Redesigning a nanobody against ribosomal RNA small subunit methyltransferase D

The nanobody covers a short strand near the N-terminus of this Actinomycetota enzyme, the proline-containing loop that follows, and one face of a nearby helix. All structures and binding outcomes described here are computed, not measured.

Target: MRIVAGQWRGRRIVAPPGRDTRPTSDRVREALFSILGPLDGTAVLDLFAGSGALALEALSRGAARAVLVERAPAALKAIRANLEALGASAEVRARDVRAFVRDASAAGGPYDLVFLDPPYRDAAGLGPALELAPLLADSGRVVSETDRRAPLALPALEVTDERRYGDTMIRIHTLP

Starting nanobody: EVQLVESGGGLVQAGGSLRLSCVASGITVSDRQLAWYRQPPGNERDWVATINSSITIYADSVKGRFTVSRDNAKNTLYLQMNSLEPEDTATYYCWDYETRIWGQGTLVTVSS

Structure prediction before any mutation:
Amino acid sequence: MRIVAGQWRGRRIVAPPGRDTRPTSDRVREALFSILGPLDGTAVLDLFAGSGALALEALSRGAARAVLVERAPAALKAIRANLEALGASAEVRARDVRAFVRDASAAGGPYDLVFLDPPYRDAAGLGPALELAPLLADSGRVVSETDRRAPLALPALEVTDERRYGDTMIRIHTLP
Amino acid sequence: EVQLVESGGGLVQAGGSLRLSCVASGITVSDRQLAWYRQPPGNERDWVATINSSITIYADSVKGRFTVSRDNAKNTLYLQMNSLEPEDTATYYCWDYETRIWGQGTLVTVSS
């Protein structure tokens, strides 16, 4: 996989090891960031960060800072290797996402952009458990990437955009 | 058709070394993210190492003892295993990230 645009365009990153991880599509990332528009000066949170591909793409496109939340040891190795290879600076939080979100005062918000790409297994029960509104800036956006058959709804947020790319559903959630 | 064929497994004494090969066809090794996994007897497959054109990462259990490399002319991925321990006993597989295709595996047995 590689960075699509910005200061690191064309740079390769390593995908995290995983038993059933599907290949991440560079085209899906390109389409998503086209919808998101300019990112200069934004604060980014990547929940279930995996390789950090989404946060790294945002940083490449001008985001001011990123926080990556991931607990799997193999994924953390991929994140750190990718940061080192790019010479990138980001905060890596080796934590469970639910615990991170519950501790909102320590989460480092507000965020303009939150990525949410949960493991398939947890997606159905995850939405109600994630109170993300307190972490968002006034115009903040949450981007969820799920299987099209199991899209996420989030407490106190509304879906303002929805796109399908094969078996993948992308939703953008905002404050009402 | 994509195929991955592992070889070089066998019986080795603890502290010994072994080099595994994974010969690829239908893909170009230099263009891919490839990985080594292992399956200990009676257990699930565990990640060992991953390599792409720029980055190599290792599981903590093998870091400093195992080295992944490629020979692009032979379209082959290697796993050099040094300082082998009985806990390294497993069937070793190579895996292509993009196609999700596994090789057949090669058995490594480390005796104490």

Numbering runs sequentially along each chain, not by an antibody scheme. Replacements are always in the binder, and each variant is built on and compared with the current lead, initially the starting nanobody.

Q33 in CDR1 rests against target V14 and A15 and hydrogen-bonds to the A15 backbone. R100 in CDR3 bonds to the backbone of target D20 and T21. What does Q33→R/R100→Y do?

Result: Predicted affinity falls sharply, and no reliable binding mode emerges. Disturbing two backbone anchors at once may be too much.

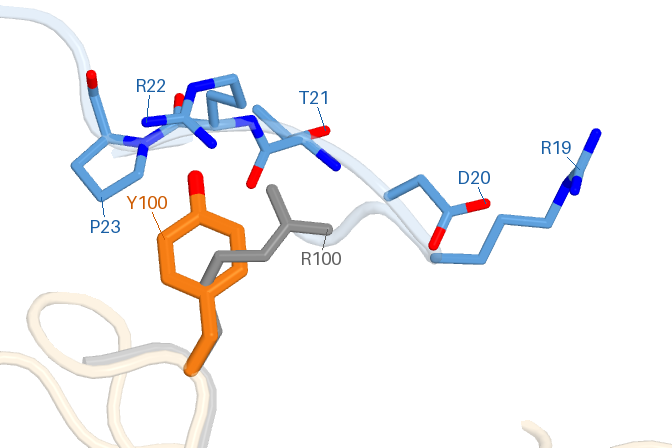
R100→Y overlaid on the earlier pose near target R19 to P23, with the old side chain gray, the new one orange and target residues blue. In every panel, a dashed line is a polar contact in that particular model; the text counts only contacts that most of the models share.

D31 and S54 only graze target R12. How does D31→P/S54→W fare?

Result: Computed binding goes down. Both new residues meet target R12, and W54 also reaches R11, while binder W47 loses target A74. Added contact evidently need not mean a better fit.

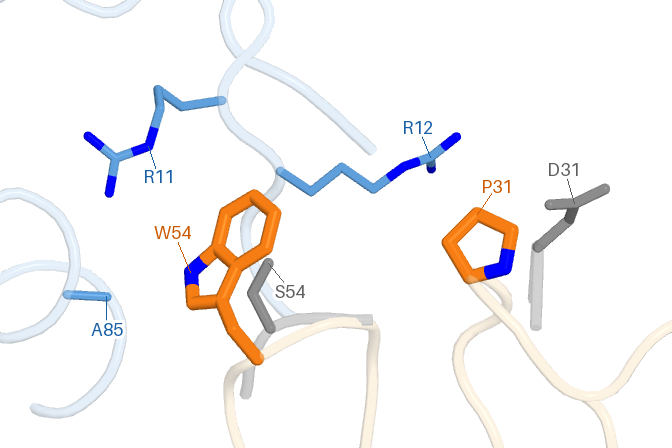
D31→P/S54→W beside target R11, R12 and A85.

I55 in CDR2 nestles among target I13, V14, N82 and A85, and Y97 lies against target A15 and P23. What follows from I55→Q/Y97→S?

Result: The pair is predicted to weaken binding greatly, leaving the complex uncertain. Both replacements remove nonpolar surface that probably suits these patches.

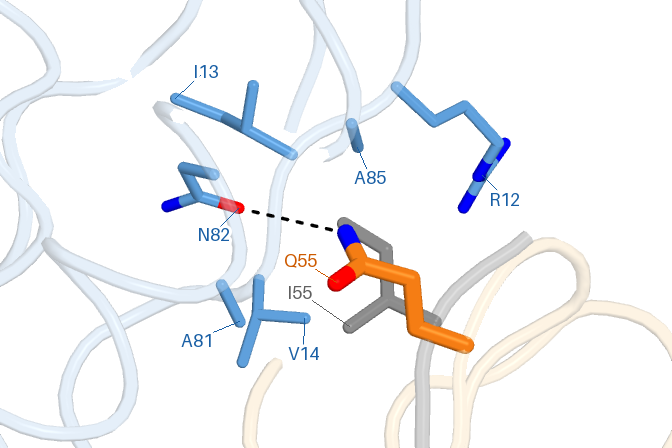
I55→Q near target I13, V14, N82 and A85.

With D31 skimming target R12 and R100 holding the target loop's backbone, what about D31→E/R100→P?

Result: This variant underperforms badly in silico. E31 makes a backbone hydrogen bond with target R12, but P100 merely brushes target R22. Proline cannot donate hydrogen bonds, which may explain the lost hold on the loop.

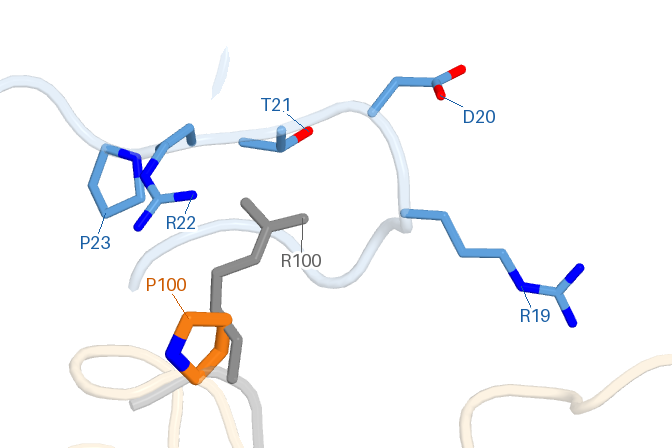
R100→P beside target R19 to P23.

N52 hydrogen-bonds to the target I13 backbone, and S53 sits at the edge of target R12. What happens with N52→M/S53→G?

Result: Predicted affinity rises, and this variant becomes the current lead. M52 lies against target R12 and V14, while G53 stays marginal. Binder D31 gains a salt bridge to target R12, and binder Y37 and W95 meet target R19. Flexible, nonpolar methionine plausibly suits the strand, though glycine may share the credit.

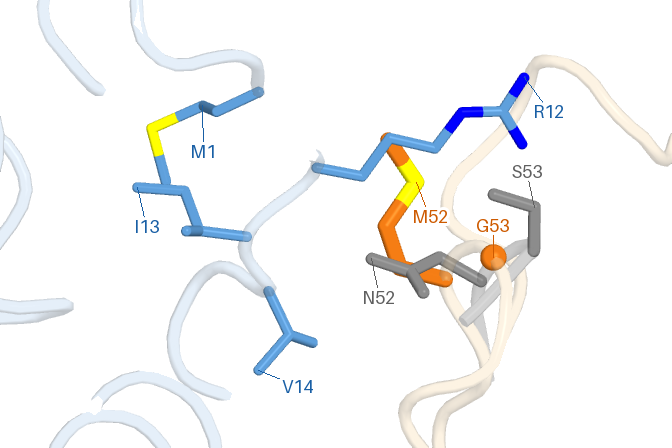
N52→M/S53→G near target M1, R12, I13 and V14.

Y58 makes a backbone hydrogen bond with target K77. R100 now bonds to the backbone of target R19 and T21 and leans on the like-charged R22. How does Y58→T/R100→A compare?

Result: The change is computed to be unfavorable. T58 keeps its bond, but A100 makes no lasting contact and binder W102 loses target R19. Alanine's short reach is the likelier cause.

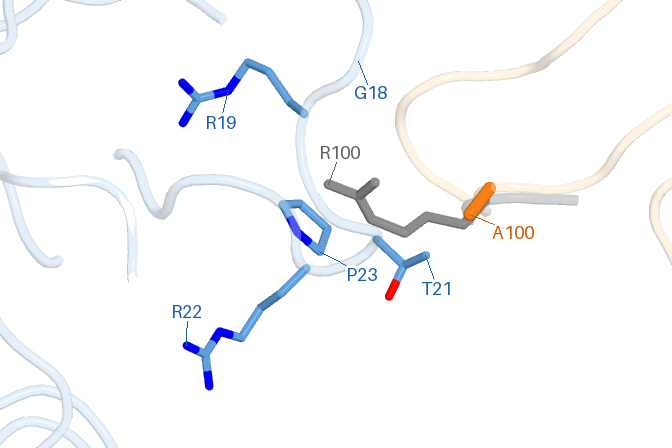
R100→A near target R19, T21 and R22.

S30 makes a backbone hydrogen bond with target R12, the salt-bridge partner of D31. What comes of S30→I/D31→E?

Result: Computed binding is essentially unchanged, so the lead stays. Both interactions survive, probably because one uses the main chain and the other needs only an acid.

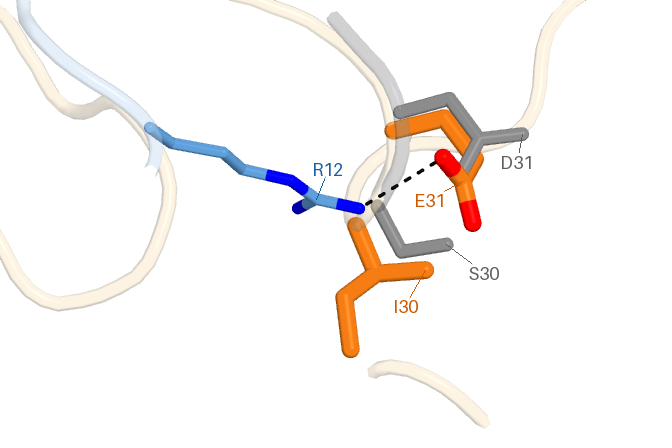
S30→I/D31→E beside target R12.

T50 lightly touches target V14 and P17, as G53 does target R12. What is the effect of T50→V/G53→Q?

Result: Computed binding drops steeply. The nanobody shifts, neither new residue holds a contact, and the salt bridge to target R12 disappears. Glutamine may crowd the CDR2 turn, but the contacts do not establish a cause.

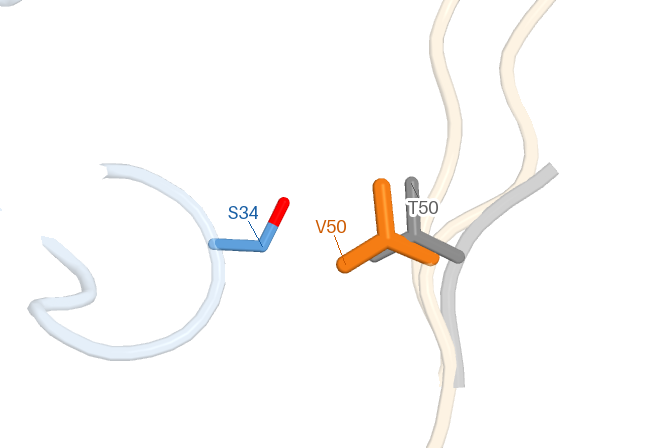
T50→V near target S34, with the earlier binder overlaid on the new pose.

I55 sits among target I13, V14 and A85, while R100 grips the target loop. Where does I55→Y/R100→S lead?

Result: Predicted affinity plunges, and the model cannot place the nanobody with confidence. Tyrosine may be too bulky between strand and helix, and serine too short for the loop.

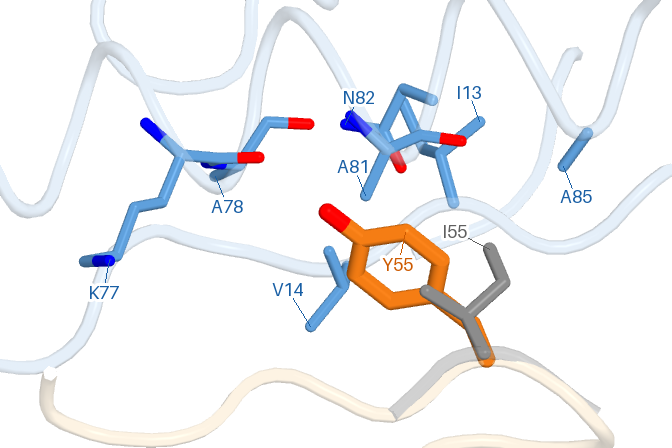
I55→Y overlaid on the earlier pose near target I13, V14, A81 and A85.

Q33 contacts target V14 and A15, and M52 covers target R12 and V14. What does Q33→R/M52→L bring?

Result: The pair is computed to be highly unfavorable. The nanobody docks elsewhere, with R33 bonding to the backbone of target P134 and L136, and L52 against target D138. Both variants carrying R33 lose the original binding mode, suggesting arginine fits poorly there.

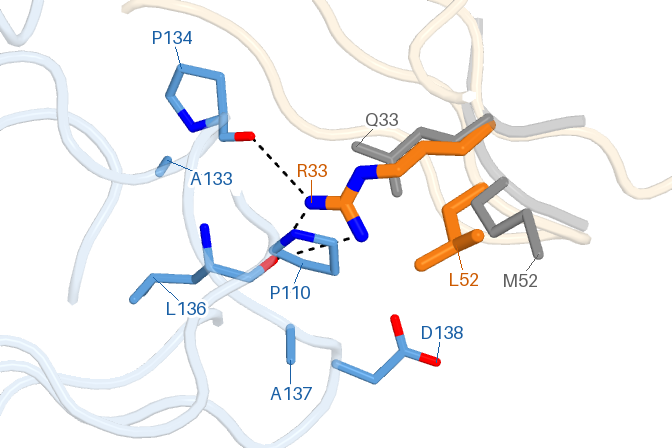
Q33→R/M52→L near target P134, L136 and D138, with the earlier binder overlaid on the new pose.

G53 grazes target R12, and Y58 has its backbone bond with target K77. How does G53→S/Y58→R do?

Result: Predicted affinity holds level, and the lead is retained. S53 rests against target R12, while R58 hardly reaches target K77, which binder I57 now contacts. Glycine thus seems dispensable at 53, pointing toward methionine as the source of the earlier gain.

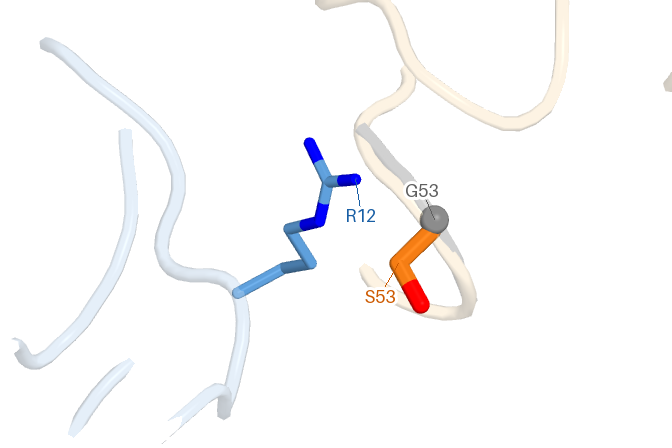
G53→S beside target R12.

M52 lies across target R12 and V14, and R100 engages target R19, T21 and R22. What about M52→E/R100→Y?

Result: The variant performs about the same in silico and is not adopted. E52 keeps both contacts, adding a salt bridge to target R12 and a bond to the target M1 backbone. Y100 still bonds to the target T21 backbone and meets R22. Lost contacts with target P17 and R19 may offset the additions.

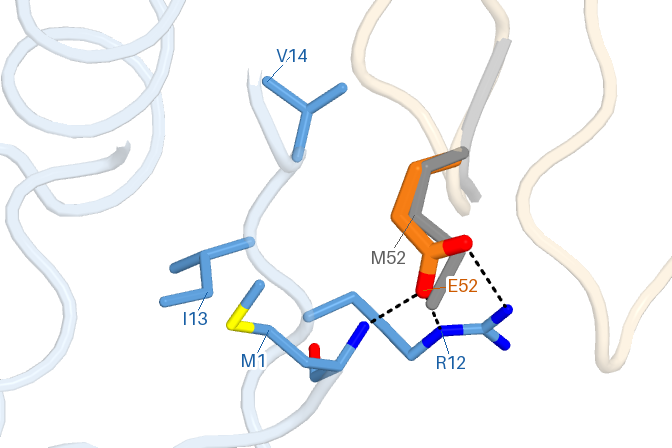
M52→E among target M1, R12, I13 and V14.

G53 borders target R12, and I57 rests on target V14 and P17. What follows from G53→D/I57→E?

Result: Computed binding falls a long way, with no dependable docking arrangement. Burying a charge against valine and proline is probably costly, though aspartate may contribute too.

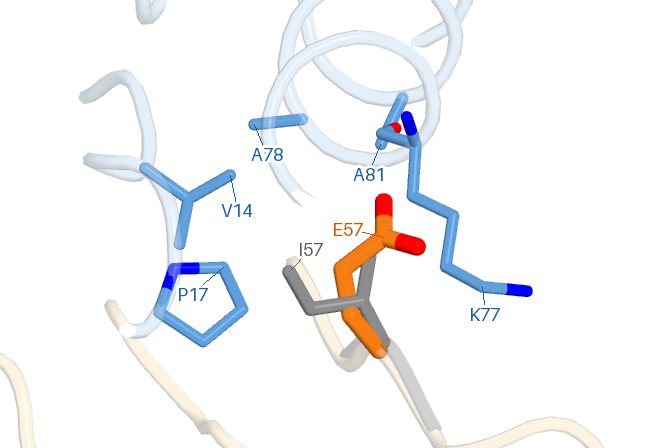
I57→E overlaid on the earlier pose near target V14, P17 and A78.

Q33 bonds to the backbone of target A15, and R100 to that of target R19 and T21. How does Q33→M/R100→W fare?

Result: It is predicted to weaken binding severely. M33 still touches target V14 and A15, and W100 lies against target D20 and T21, but neither hydrogen-bonds to them. Nonpolar contact appears to be a poor substitute for those bonds.

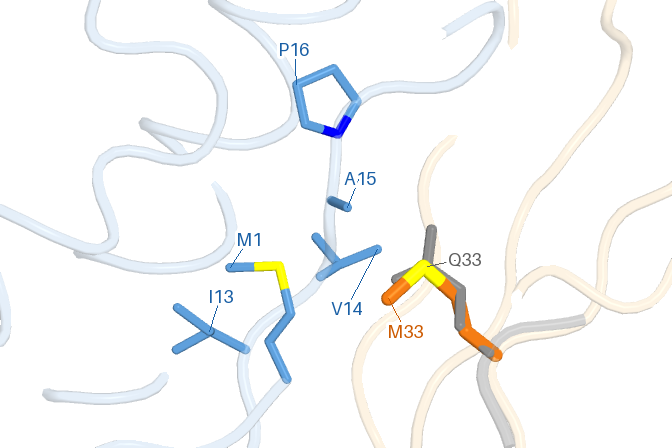
Q33→M beside target V14, A15 and P16.

D31 pairs with target R12, and I55 fits against target I13, V14 and A85. What does D31→L/I55→F do?

Result: This variant heavily underperforms in silico. L31 cannot form the salt bridge, and the nanobody slides, placing F55 against target V14, A78 and A81. Either the lost charge or the larger ring could be responsible.

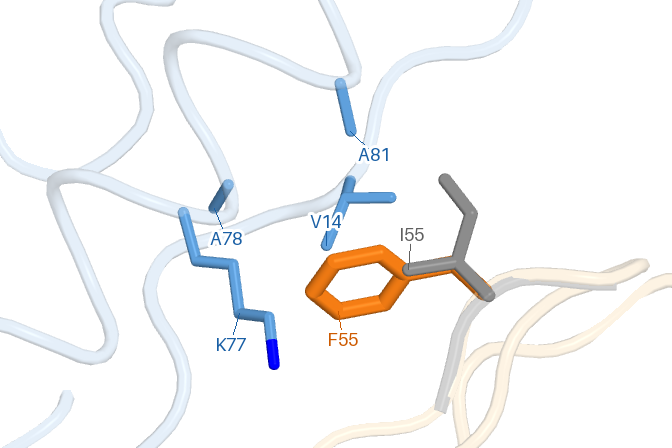
I55→F near target V14, A78 and A81, with the earlier binder overlaid on the new pose.

Y58 bonds through the backbone with target K77, and Y97 covers target A15 and P23. What happens with Y58→F/Y97→L?

Result: Computed binding goes up, and this variant becomes the current lead. F58 keeps the backbone bond, while L97 only skims target A15, T21 and P23. Both replacements remove a hydroxyl, but the contacts do not explain the gain.

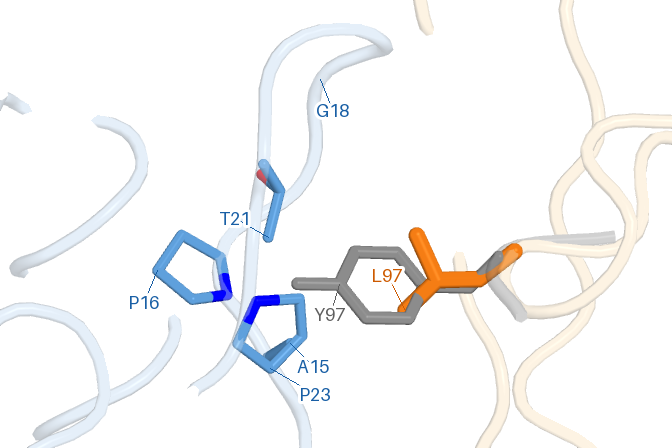
Y97→L near target A15, T21 and P23.

The best design overall carries N52→M/S53→G/Y58→F/Y97→L. It has a confidently modelled interface and far outperforms the starting nanobody in silico.

Final nanobody: EVQLVESGGGLVQAGGSLRLSCVASGITVSDRQLAWYRQPPGNERDWVATIMGSITIFADSVKGRFTVSRDNAKNTLYLQMNSLEPEDTATYYCWDLETRIWGQGTLVTVSS

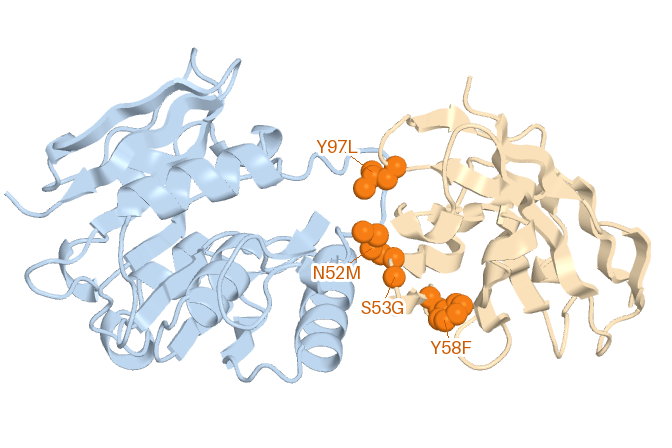
The final complex, with the target pale blue, the binder pale orange and side chains that differ from the start as orange spheres.

Because replacements came in pairs, individual preferences are inferences. The predictions favor compact hydrophobic side chains at binder 55 and 57, around target V14, and a long, flexible one at 52 across target R12 and V14, where methionine or glutamate can serve. They favor an acid at 31 facing target R12, glutamine at 33 for the target A15 backbone, and a long hydrogen-bond donor at 100, arginine or possibly tyrosine, for the target T21 backbone. Position 53 seems best kept small, and the best design has phenylalanine at 58 and leucine at 97.

Untested positions complete the modelled interface: binder Y37, W95 and W102 surround target R19, W47 meets target P17 and K77, and D60 pairs with that lysine. The predictions argue against aromatic or polar residues at 55, charge at 57, arginine at 33, and giving up the hydrogen bonds that 33 and 100 make to the target's backbone.